# Swapping side chains in a minibinder for a winged helix-turn-helix protein

A lone tryptophan sits in one of the helices of this target, a winged helix-turn-helix domain-containing protein from Lactobacillaceae. The site around it also offers phenylalanines, leucines, basic side chains and a loop rich in hydroxyl groups. Against it stood a minibinder of 63 residues. All the structures and binding outcomes here came from computation, and none was measured.

Target sequence: MKNFESMNRSDQEAYLMLPIINELKQLGGQSTSKELKRNVVADDKLIQENVLTSFKKSLSTGRKYLPFNFPFNFAITNLVMAGMLERPKKGTLKLTKKARDFHGTGKELSDQVYEISLPEWYTRSEKNKKRKLLYIKLKKLINQN

Starting binder: MFDFKNMTDEDMEELADALKNYYNTPVEGFKEAGETDEDIRQFKDQLLDIMRKILQQAREARQ

Predicted complex (target, then binder):
Amino acid sequence: MKNFESMNRSDQEAYLMLPIINELKQLGGQSTSKELKRNVVADDKLIQENVLTSFKKSLSTGRKYLPFNFPFNFAITNLVMAGMLERPKKGTLKLTKKARDFHGTGKELSDQVYEISLPEWYTRSEKNKKRKLLYIKLKKLINQN
Amino acid sequence: MFDFKNMTDEDMEELADALKNYYNTPVEGFKEAGETDEDIRQFKDQLLDIMRKILQQAREARQ
Repeated sequence: MKNFESMNRSDQEAYLMLPIINELKQLGGQSTSKELKRNVVADDKLIQENVLTSFKKSLSTGRKYLPFNFPFNFAITNLVMAGMLERPKKGTLKLTKKARDFHGTGKELSDQVYEISLPEWYTRSEKNKKRKLLYIKLKKLINQN
Repeated sequence: MFDFKNMTDEDMEELADALKNYYNTPVEGFKEAGETDEDIRQFKDQLLDIMRKILQQAREARQ
């Protein structure tokens, strides 16, 4: 069994999608992003609890940030793009009917999410026509850093 | 993989633009969703650090 910290950024992002959906179901279908994050980490067997306190100092700004927020926020972004989550108000996340009706593995979920969200990533730049190949290469660089 | 050793100045600009576009997409989504300014700031700091590491690697490899 591979722990969460050993995954690259893309695998962490994909992994978190099902825990996020399942935790929101347990929380009644809606929660703040902060409360959701705490409960996902508390309930998941592969994620160490210290991910919520392992702050890093930004080399660019000198301010602190939490590295876990990268895969968590990108997982949320993809789930919203794919219609699994919505943001009914500031800082709040809610399951859609599509998410409530999902019953499958984490891989099945992330595959379905990426089938919808990847085209959205390709088209969100004003210079998007040649960006598909660059996006793929960029993801690899980000996974290595 | 990018081949950093053979990158021209134009290739470096293209890499920087690609990183900026990758950076802007989720930040724009969070602003639309009304995420707090502090949460957006922390996320932007992390993205900036990753982008700077990549650009530094490319710069050093070009010698």

The binder's first helix laid Tyr22, Thr25 and Pro26 against a patch that included the target's Phe74, Trp121 and Leu138. Its second helix ran past the target's Ser58 to Arg63 stretch, Phe70 and the C-terminal helix. Each mutant was made from, and compared with, the current lead, which at first was the starting binder. Swaps always refer to binder residues.

## Arg41Gln

Arg41Gln was predicted to bind much better. In the binder's second helix, Arg41 had rested against the target's Arg63, putting like charges close together. Glutamine kept the contact without the charge. Relief of repulsion may have helped in this particular design, but contacts also changed elsewhere, with the binder's Phe30 gaining the target's Phe74 and Thr77. The mutant became the current lead.

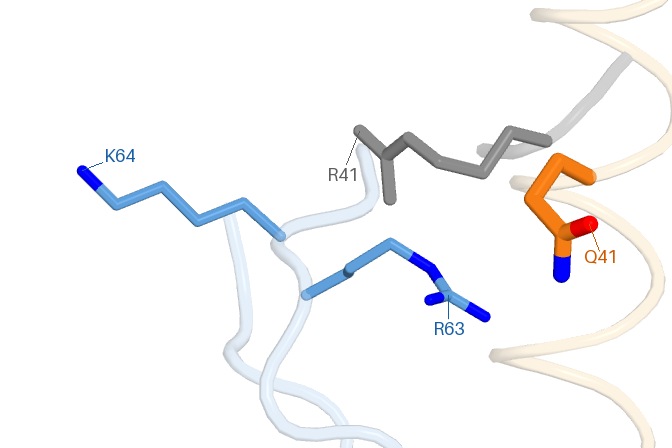
Arg41Gln near the target's Arg63 and Lys64, with the old side chain in gray, the new one in orange and target residues in blue. Here and below, any dashes link polar atoms that lie close in one sampled model; the text goes by what most predictions agree on, which may be fewer bonds.

## Asn21Leu + Arg52Leu + Gln57Phe

This mutant was predicted to bind far worse and was dropped. In the first helix, Asn21 had lain against the target's Lys129, whereas leucine only grazed Ser125. In the second, Arg52 and Gln57 gave up their hydrogen bonds to the target's Ser60 and Asn145. Phe57 found the target's Leu141, and the pose shifted. Trading polar partners for hydrophobic bulk probably cost more than it returned, though no single swap could be blamed.

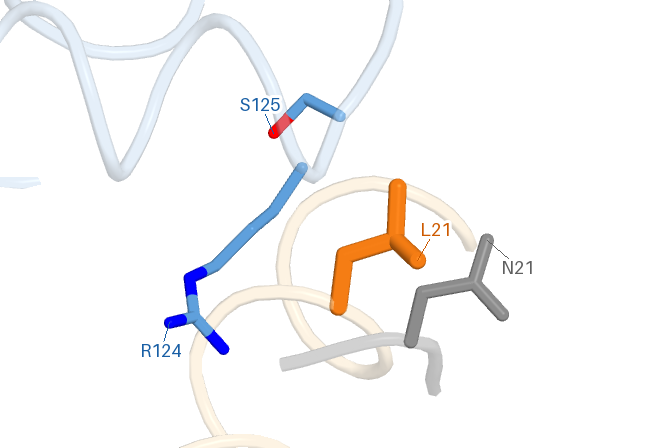
Asn21Leu near the target's Arg124 and Ser125, with the old binder laid onto the new pose.

## Glu28Arg + Phe30Met + Gln42Ser

Together, these swaps were predicted to bind worse, so the current lead stayed. Position 28 had little contact before or after. Phe30, in the first helix, had nestled against the target's Phe74, Thr77 and Trp121, but methionine merely brushed Asn73 and Arg87. Gln42 had touched the target's Tyr65 and hydrogen-bonded to Asn69 and the Leu66 backbone; the shorter serine bonded to the Lys64 backbone instead. The pose moved, and either loss could have contributed.

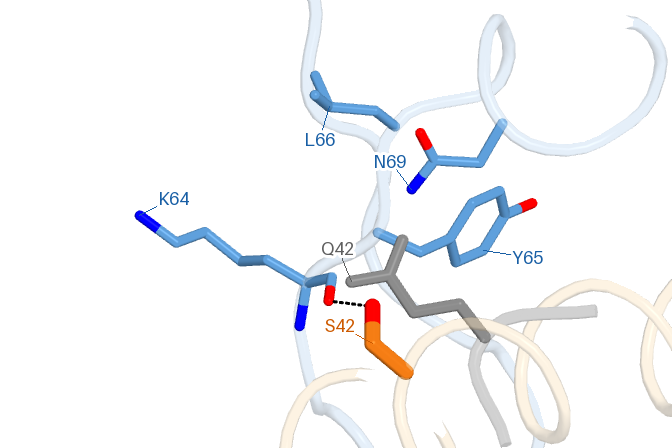
Gln42Ser beside the target's Lys64, Tyr65, Leu66 and Asn69.

## Phe2Leu + Ala33Glu + Asp49Arg

Predicted binding was far worse for this mutant, and it was discarded. No reliable pose emerged, leaving only the old contacts to interpret. Phe2 had covered the target's Leu138 and Leu141, and Ala33 had sat against Thr77 and Val80. The binder's Asp49 had hydrogen-bonded to the target's Ser58 and Ser60 and to the backbone of Leu59 and Ser60. A carboxylate suits such a cluster of donors and arginine does not, which makes Asp49Arg a plausible but unproven culprit.

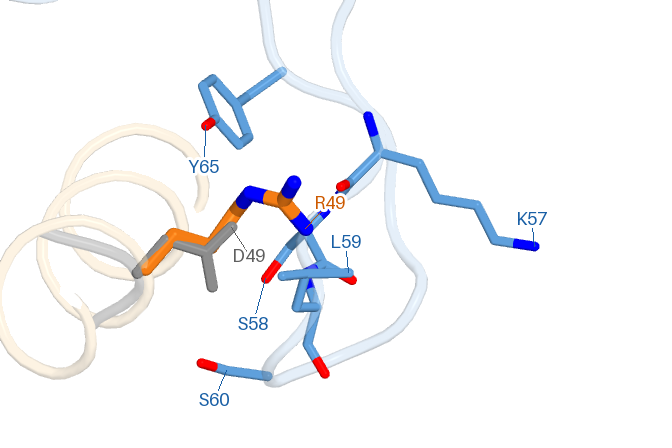
Asp49Arg near the target's Lys57, Ser58, Leu59, Ser60 and Tyr65, with the mutant laid onto the earlier design's pose.

## Gly29Ala

The Gly29Ala mutant was predicted to bind worse and was set aside. Glycine in the first helix had hardly touched the target, while alanine reached its Trp121 and Arg124. However, the binder's Phe30 lost the target's Trp121, and Glu35 lost a hydrogen bond to Thr77. In this setting, the new methyl group may have gained its contact at its neighbors' expense.

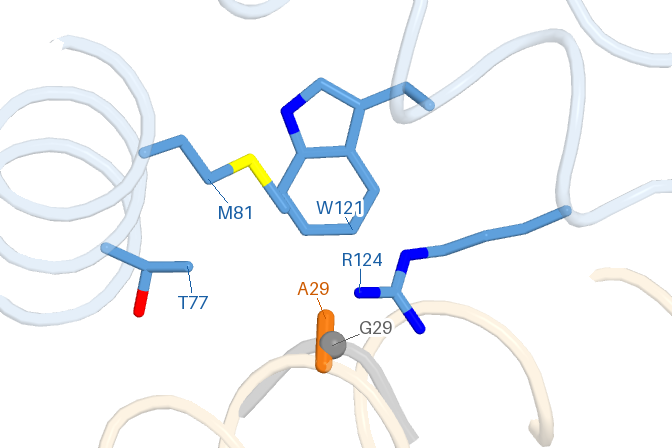
Gly29Ala among the target's Thr77, Met81, Trp121 and Arg124.

## Gln41Trp

With Gln41Trp, the binder was predicted to bind much worse, and glutamine stayed. Tryptophan leaned on the target's Arg63 as glutamine had, but the binder's Asp45 no longer packed against that arginine. Aromatic rings can stack well on arginine; here a bulky, less polar side chain may instead have disturbed its surroundings.

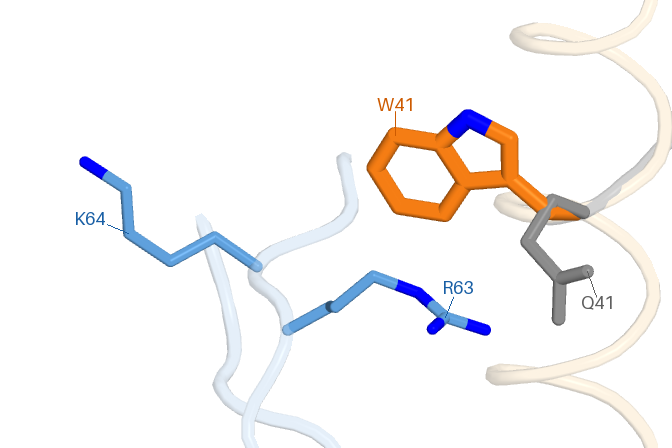
Gln41Trp near the target's Arg63 and Lys64.

## Asp45Glu

Asp45Glu was predicted to bind far worse and was not kept. From the second helix, Asp45 had formed a hydrogen bond with the target's Thr61 and a salt bridge with Arg63. The mutant could not be placed with confidence. Because glutamate keeps the charge and adds only a methylene, the likely lesson was that the carboxylate had to sit at just the right distance from the helix.

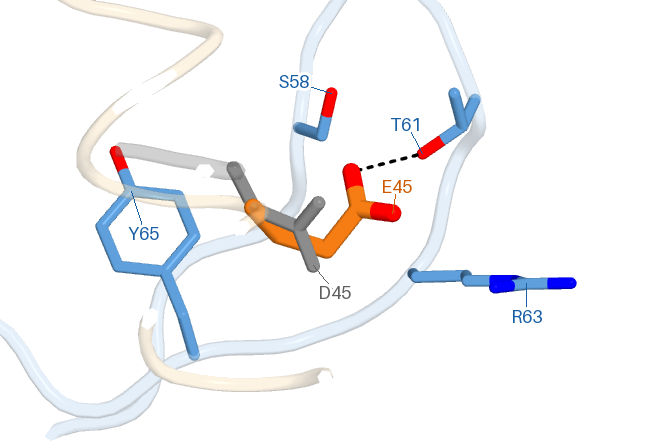
Asp45Glu with the target's Ser58, Thr61, Arg63 and Tyr65.

## Leu47Trp

For Leu47Trp the prediction was worse binding, so leucine remained. Both side chains touched the target's Ile142 from the second helix. Nearby, the binder's Asp49 lost hydrogen bonds to the target's Ser58 and Ser60 backbone and turned to Tyr65. The larger ring found no new partner and may have nudged the helix out of its preferred position.

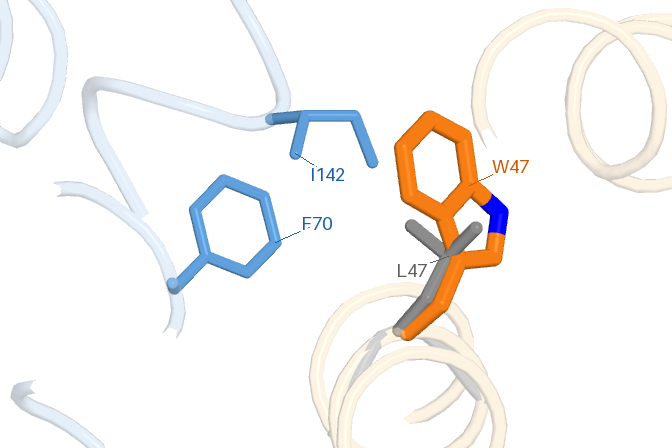
Leu47Trp beside the target's Phe70 and Ile142.

## Gln57Asn

Gln57Asn was predicted to bind much worse and went no further. The amide, late in the second helix, still hydrogen-bonded to the target's Asn145, but the pose shifted: the binder's Leu19 lost the target's Ile142, and Tyr22 lost Leu138. Keeping the bond with a shorter side chain may have required moving the binder, although the local contact alone did not explain so large a drop.

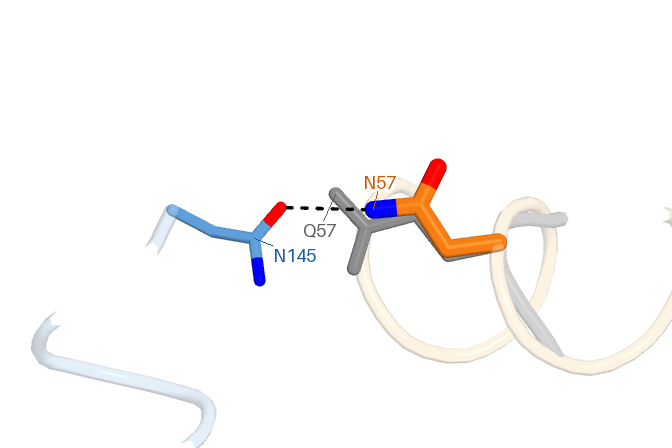
Gln57Asn near the target's Asn145, with the old binder laid onto the new pose.

## Gly34Ala

Worse binding was predicted for Gly34Ala, which left the current lead in place. In the loop between the binder's helices, the Gly34 backbone had hydrogen-bonded to the target's Arg87. Alanine lost that bond and only skimmed Asn73, while the binder's Phe30 left the target's Thr77 and Trp121. Glycine permits backbone angles that other residues resist, and this turn may have needed them.

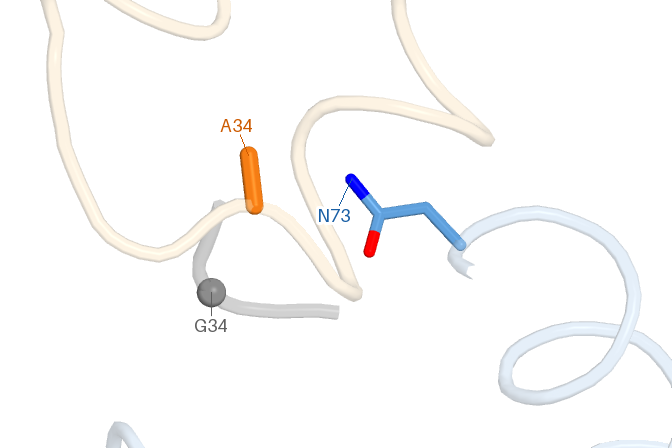
Gly34Ala near the target's Asn73, with the old binder laid onto the new pose.

## Gln41Met

The Gln41Met mutant was predicted to bind far worse and was dropped. Methionine still touched the target's Arg63, but the pose changed, separating the binder's Leu19 from the target's Ile142 and Phe30 from Phe74. Methionine is close to glutamine in size, so bulk could not be the whole story at position 41. A polar tip seemed to matter.

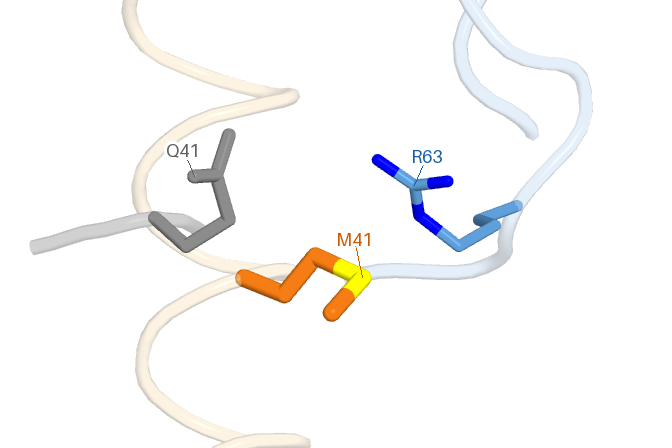
Gln41Met against the target's Arg63.

## Pro26Ser + Gly29Ala + Glu35Tyr

This combination was predicted to bind better and became the current lead. Pro26 had rested on the target's Phe74, which serine scarcely reached, and Ala29 now met Trp121. In the loop, Glu35 had hydrogen-bonded to the target's Thr77 and formed a salt bridge with Arg87. Tyrosine instead lay against Asn73 and hydrogen-bonded to its backbone and to Arg87. The binder's Asn21 also gained hydrogen bonds to the target's Ser125.

Gly29Ala had been unfavorable alone, so either its companions outweighed it or they changed how it fitted. No one swap could take the credit.

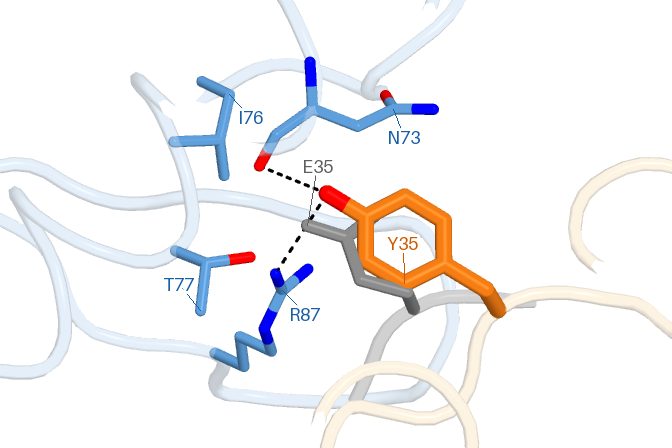
Glu35Tyr among the target's Asn73, Ile76, Thr77 and Arg87.

## Phe30Trp

Phe30Trp was predicted to bind much worse and was not carried forward. Tryptophan touched the target's Asn73 and Phe74 just as phenylalanine had, while the binder's Ile50 lost the target's Phe70. The larger ring may have fitted less well, but these modest changes did not account for the size of the effect.

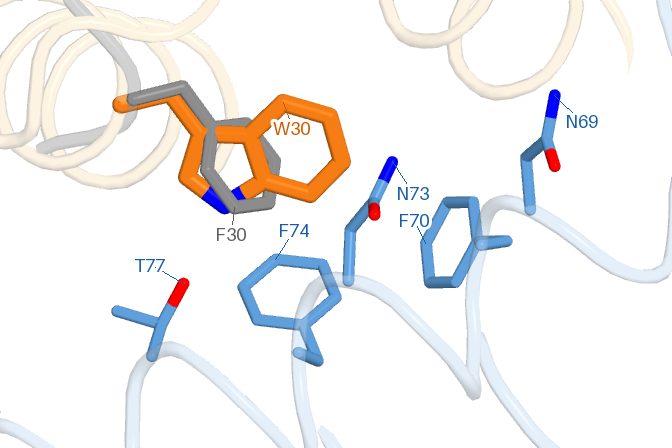
Phe30Trp with the target's Asn69, Phe70, Asn73, Phe74 and Thr77.

## Tyr35Met

Predicted binding was about the same with Tyr35Met, and tyrosine stayed. Methionine kept the contact with the target's Asn73 but lacked the hydrogen bonds to Arg87 and the Asn73 backbone. Those bonds were apparently dispensable, or were offset by gains such as the binder's Phe30 returning to the target's Thr77.

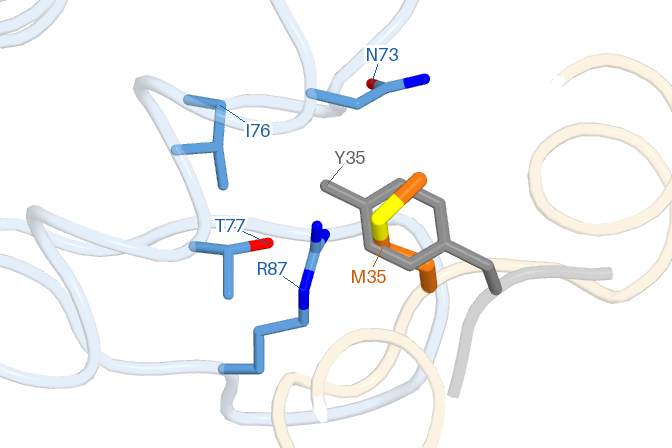
Tyr35Met among the target's Asn73, Ile76, Thr77 and Arg87.

## Gln41Arg

Gln41Arg was predicted to bind about as well as the current lead, which was retained. The restored arginine again brought its charge near the target's Arg63, but it also hydrogen-bonded to the Lys64 backbone, perhaps in compensation. The large advantage first seen for glutamine therefore seemed to depend on the rest of the binder, and simple repulsion was an incomplete explanation.

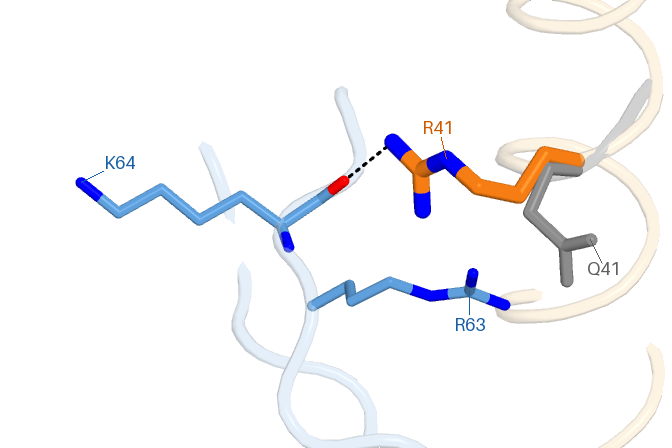
Gln41Arg near the target's Arg63 and Lys64.

## Phe30Asn

The Phe30Asn mutant was predicted to bind far worse and was discarded. Asparagine made a hydrogen bond to the target's Thr77 but gave up the ring's contacts with Asn73 and Phe74. Since a smaller polar residue and a larger aromatic one had both fared poorly, this spot appeared to select for phenylalanine's size as well as its hydrophobicity.

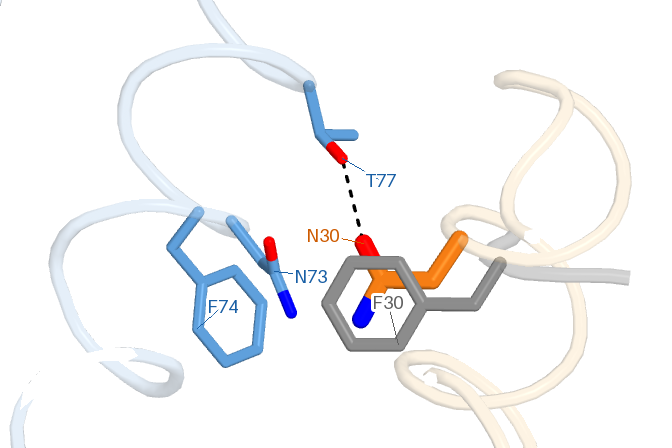
Phe30Asn near the target's Asn73, Phe74 and Thr77.

## Glu28His

Glu28His left predicted binding essentially unchanged, and glutamate was kept. From the first helix, Glu28 had only brushed the target's Asn128, and histidine made no consistent contact. A position so little engaged presumably had little to lose or gain.

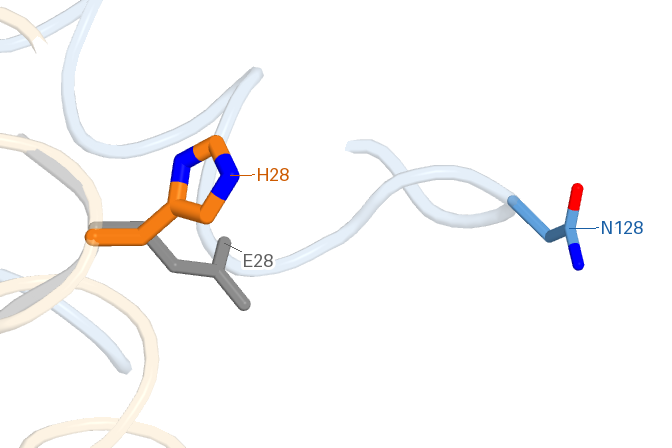
Glu28His near the target's Asn128.

## Ala18Gly + Ala33Leu + Gln41Arg

This mutant was predicted to bind much like the current lead and did not replace it. Gly18 largely gave up alanine's contacts with the target's Leu134 and Leu138. Position 33 went from grazing the target's Arg87 to bonding with it through the binder's backbone, and Arg41 again reached the Lys64 backbone. Gln41Arg had been neutral alone; the other swaps were either mild or cancelled out.

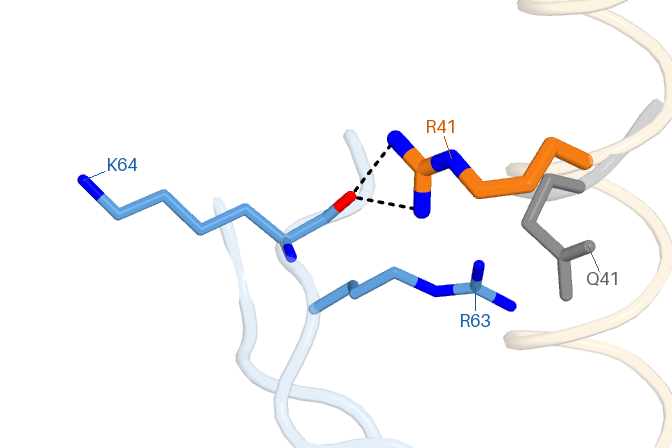
Gln41Arg beside the target's Arg63 and Lys64.

## Thr25Arg + Phe30Tyr + Gln46Leu

Much worse binding was predicted for this trio, and it was dropped. No dependable pose was found. Thr25 had sat against the target's Trp121 and Arg124, where arginine would add bulk and like charge. Tyr30 would bring a hydroxyl to the sensitive spot by the target's Phe74, and Leu46 would remove an amide that had lain against Tyr65 and Phe70. Any of them could have been responsible.

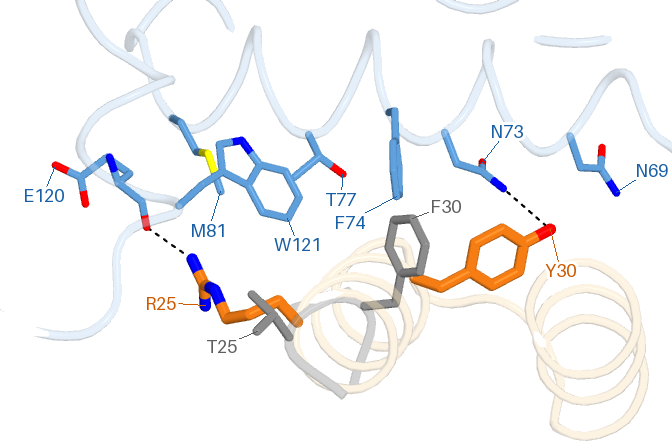
Thr25Arg and Phe30Tyr with the target's Asn69, Asn73, Phe74, Thr77, Met81, Glu120 and Trp121.

## What the predictions favor

The best design overall carried Pro26Ser + Gly29Ala + Glu35Tyr + Arg41Gln. It was predicted to bind far better than the starting binder, with a confidently modelled interface.

Final binder: MFDFKNMTDEDMEELADALKNYYNTSVEAFKEAGYTDEDIQQFKDQLLDIMRKILQQAREARQ

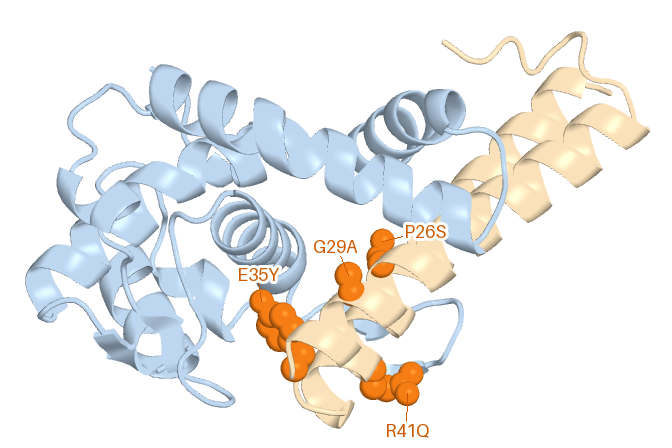
The final complex, with the target in pale blue, the binder in pale orange and the side chains that differ from the start as orange spheres.

In the models, the binder's Phe2, Leu19, Tyr22 and Ile54 covered the hydrophobic face formed by the target's Leu138, Leu141 and Ile142, though none was swapped alone. Binder residues Phe30, Phe43 and Leu47 covered the target's Phe70 and Phe74, while Thr25 and Ala29 met Trp121. Here the predictions favor hydrophobic side chains of fitting size, particularly phenylalanine at 30 and leucine at 47.

Along the target's Ser58 to Arg63 stretch, they favor short carboxylates: the binder's Asp45 and, on less direct evidence, Asp49. They also favor glutamine at binder position 57 for the target's Asn145, glycine at 34 in the loop, and a long polar residue at 41, where glutamine was the safer choice. Positions 28 and 35 showed some tolerance.

The predictions weigh against tryptophan at 30, 41 or 47, methionine at 41, and asparagine at 30. They also caution against treating similar side chains as interchangeable: one methylene added at 45 or removed at 57 was enough to make predicted binding far worse.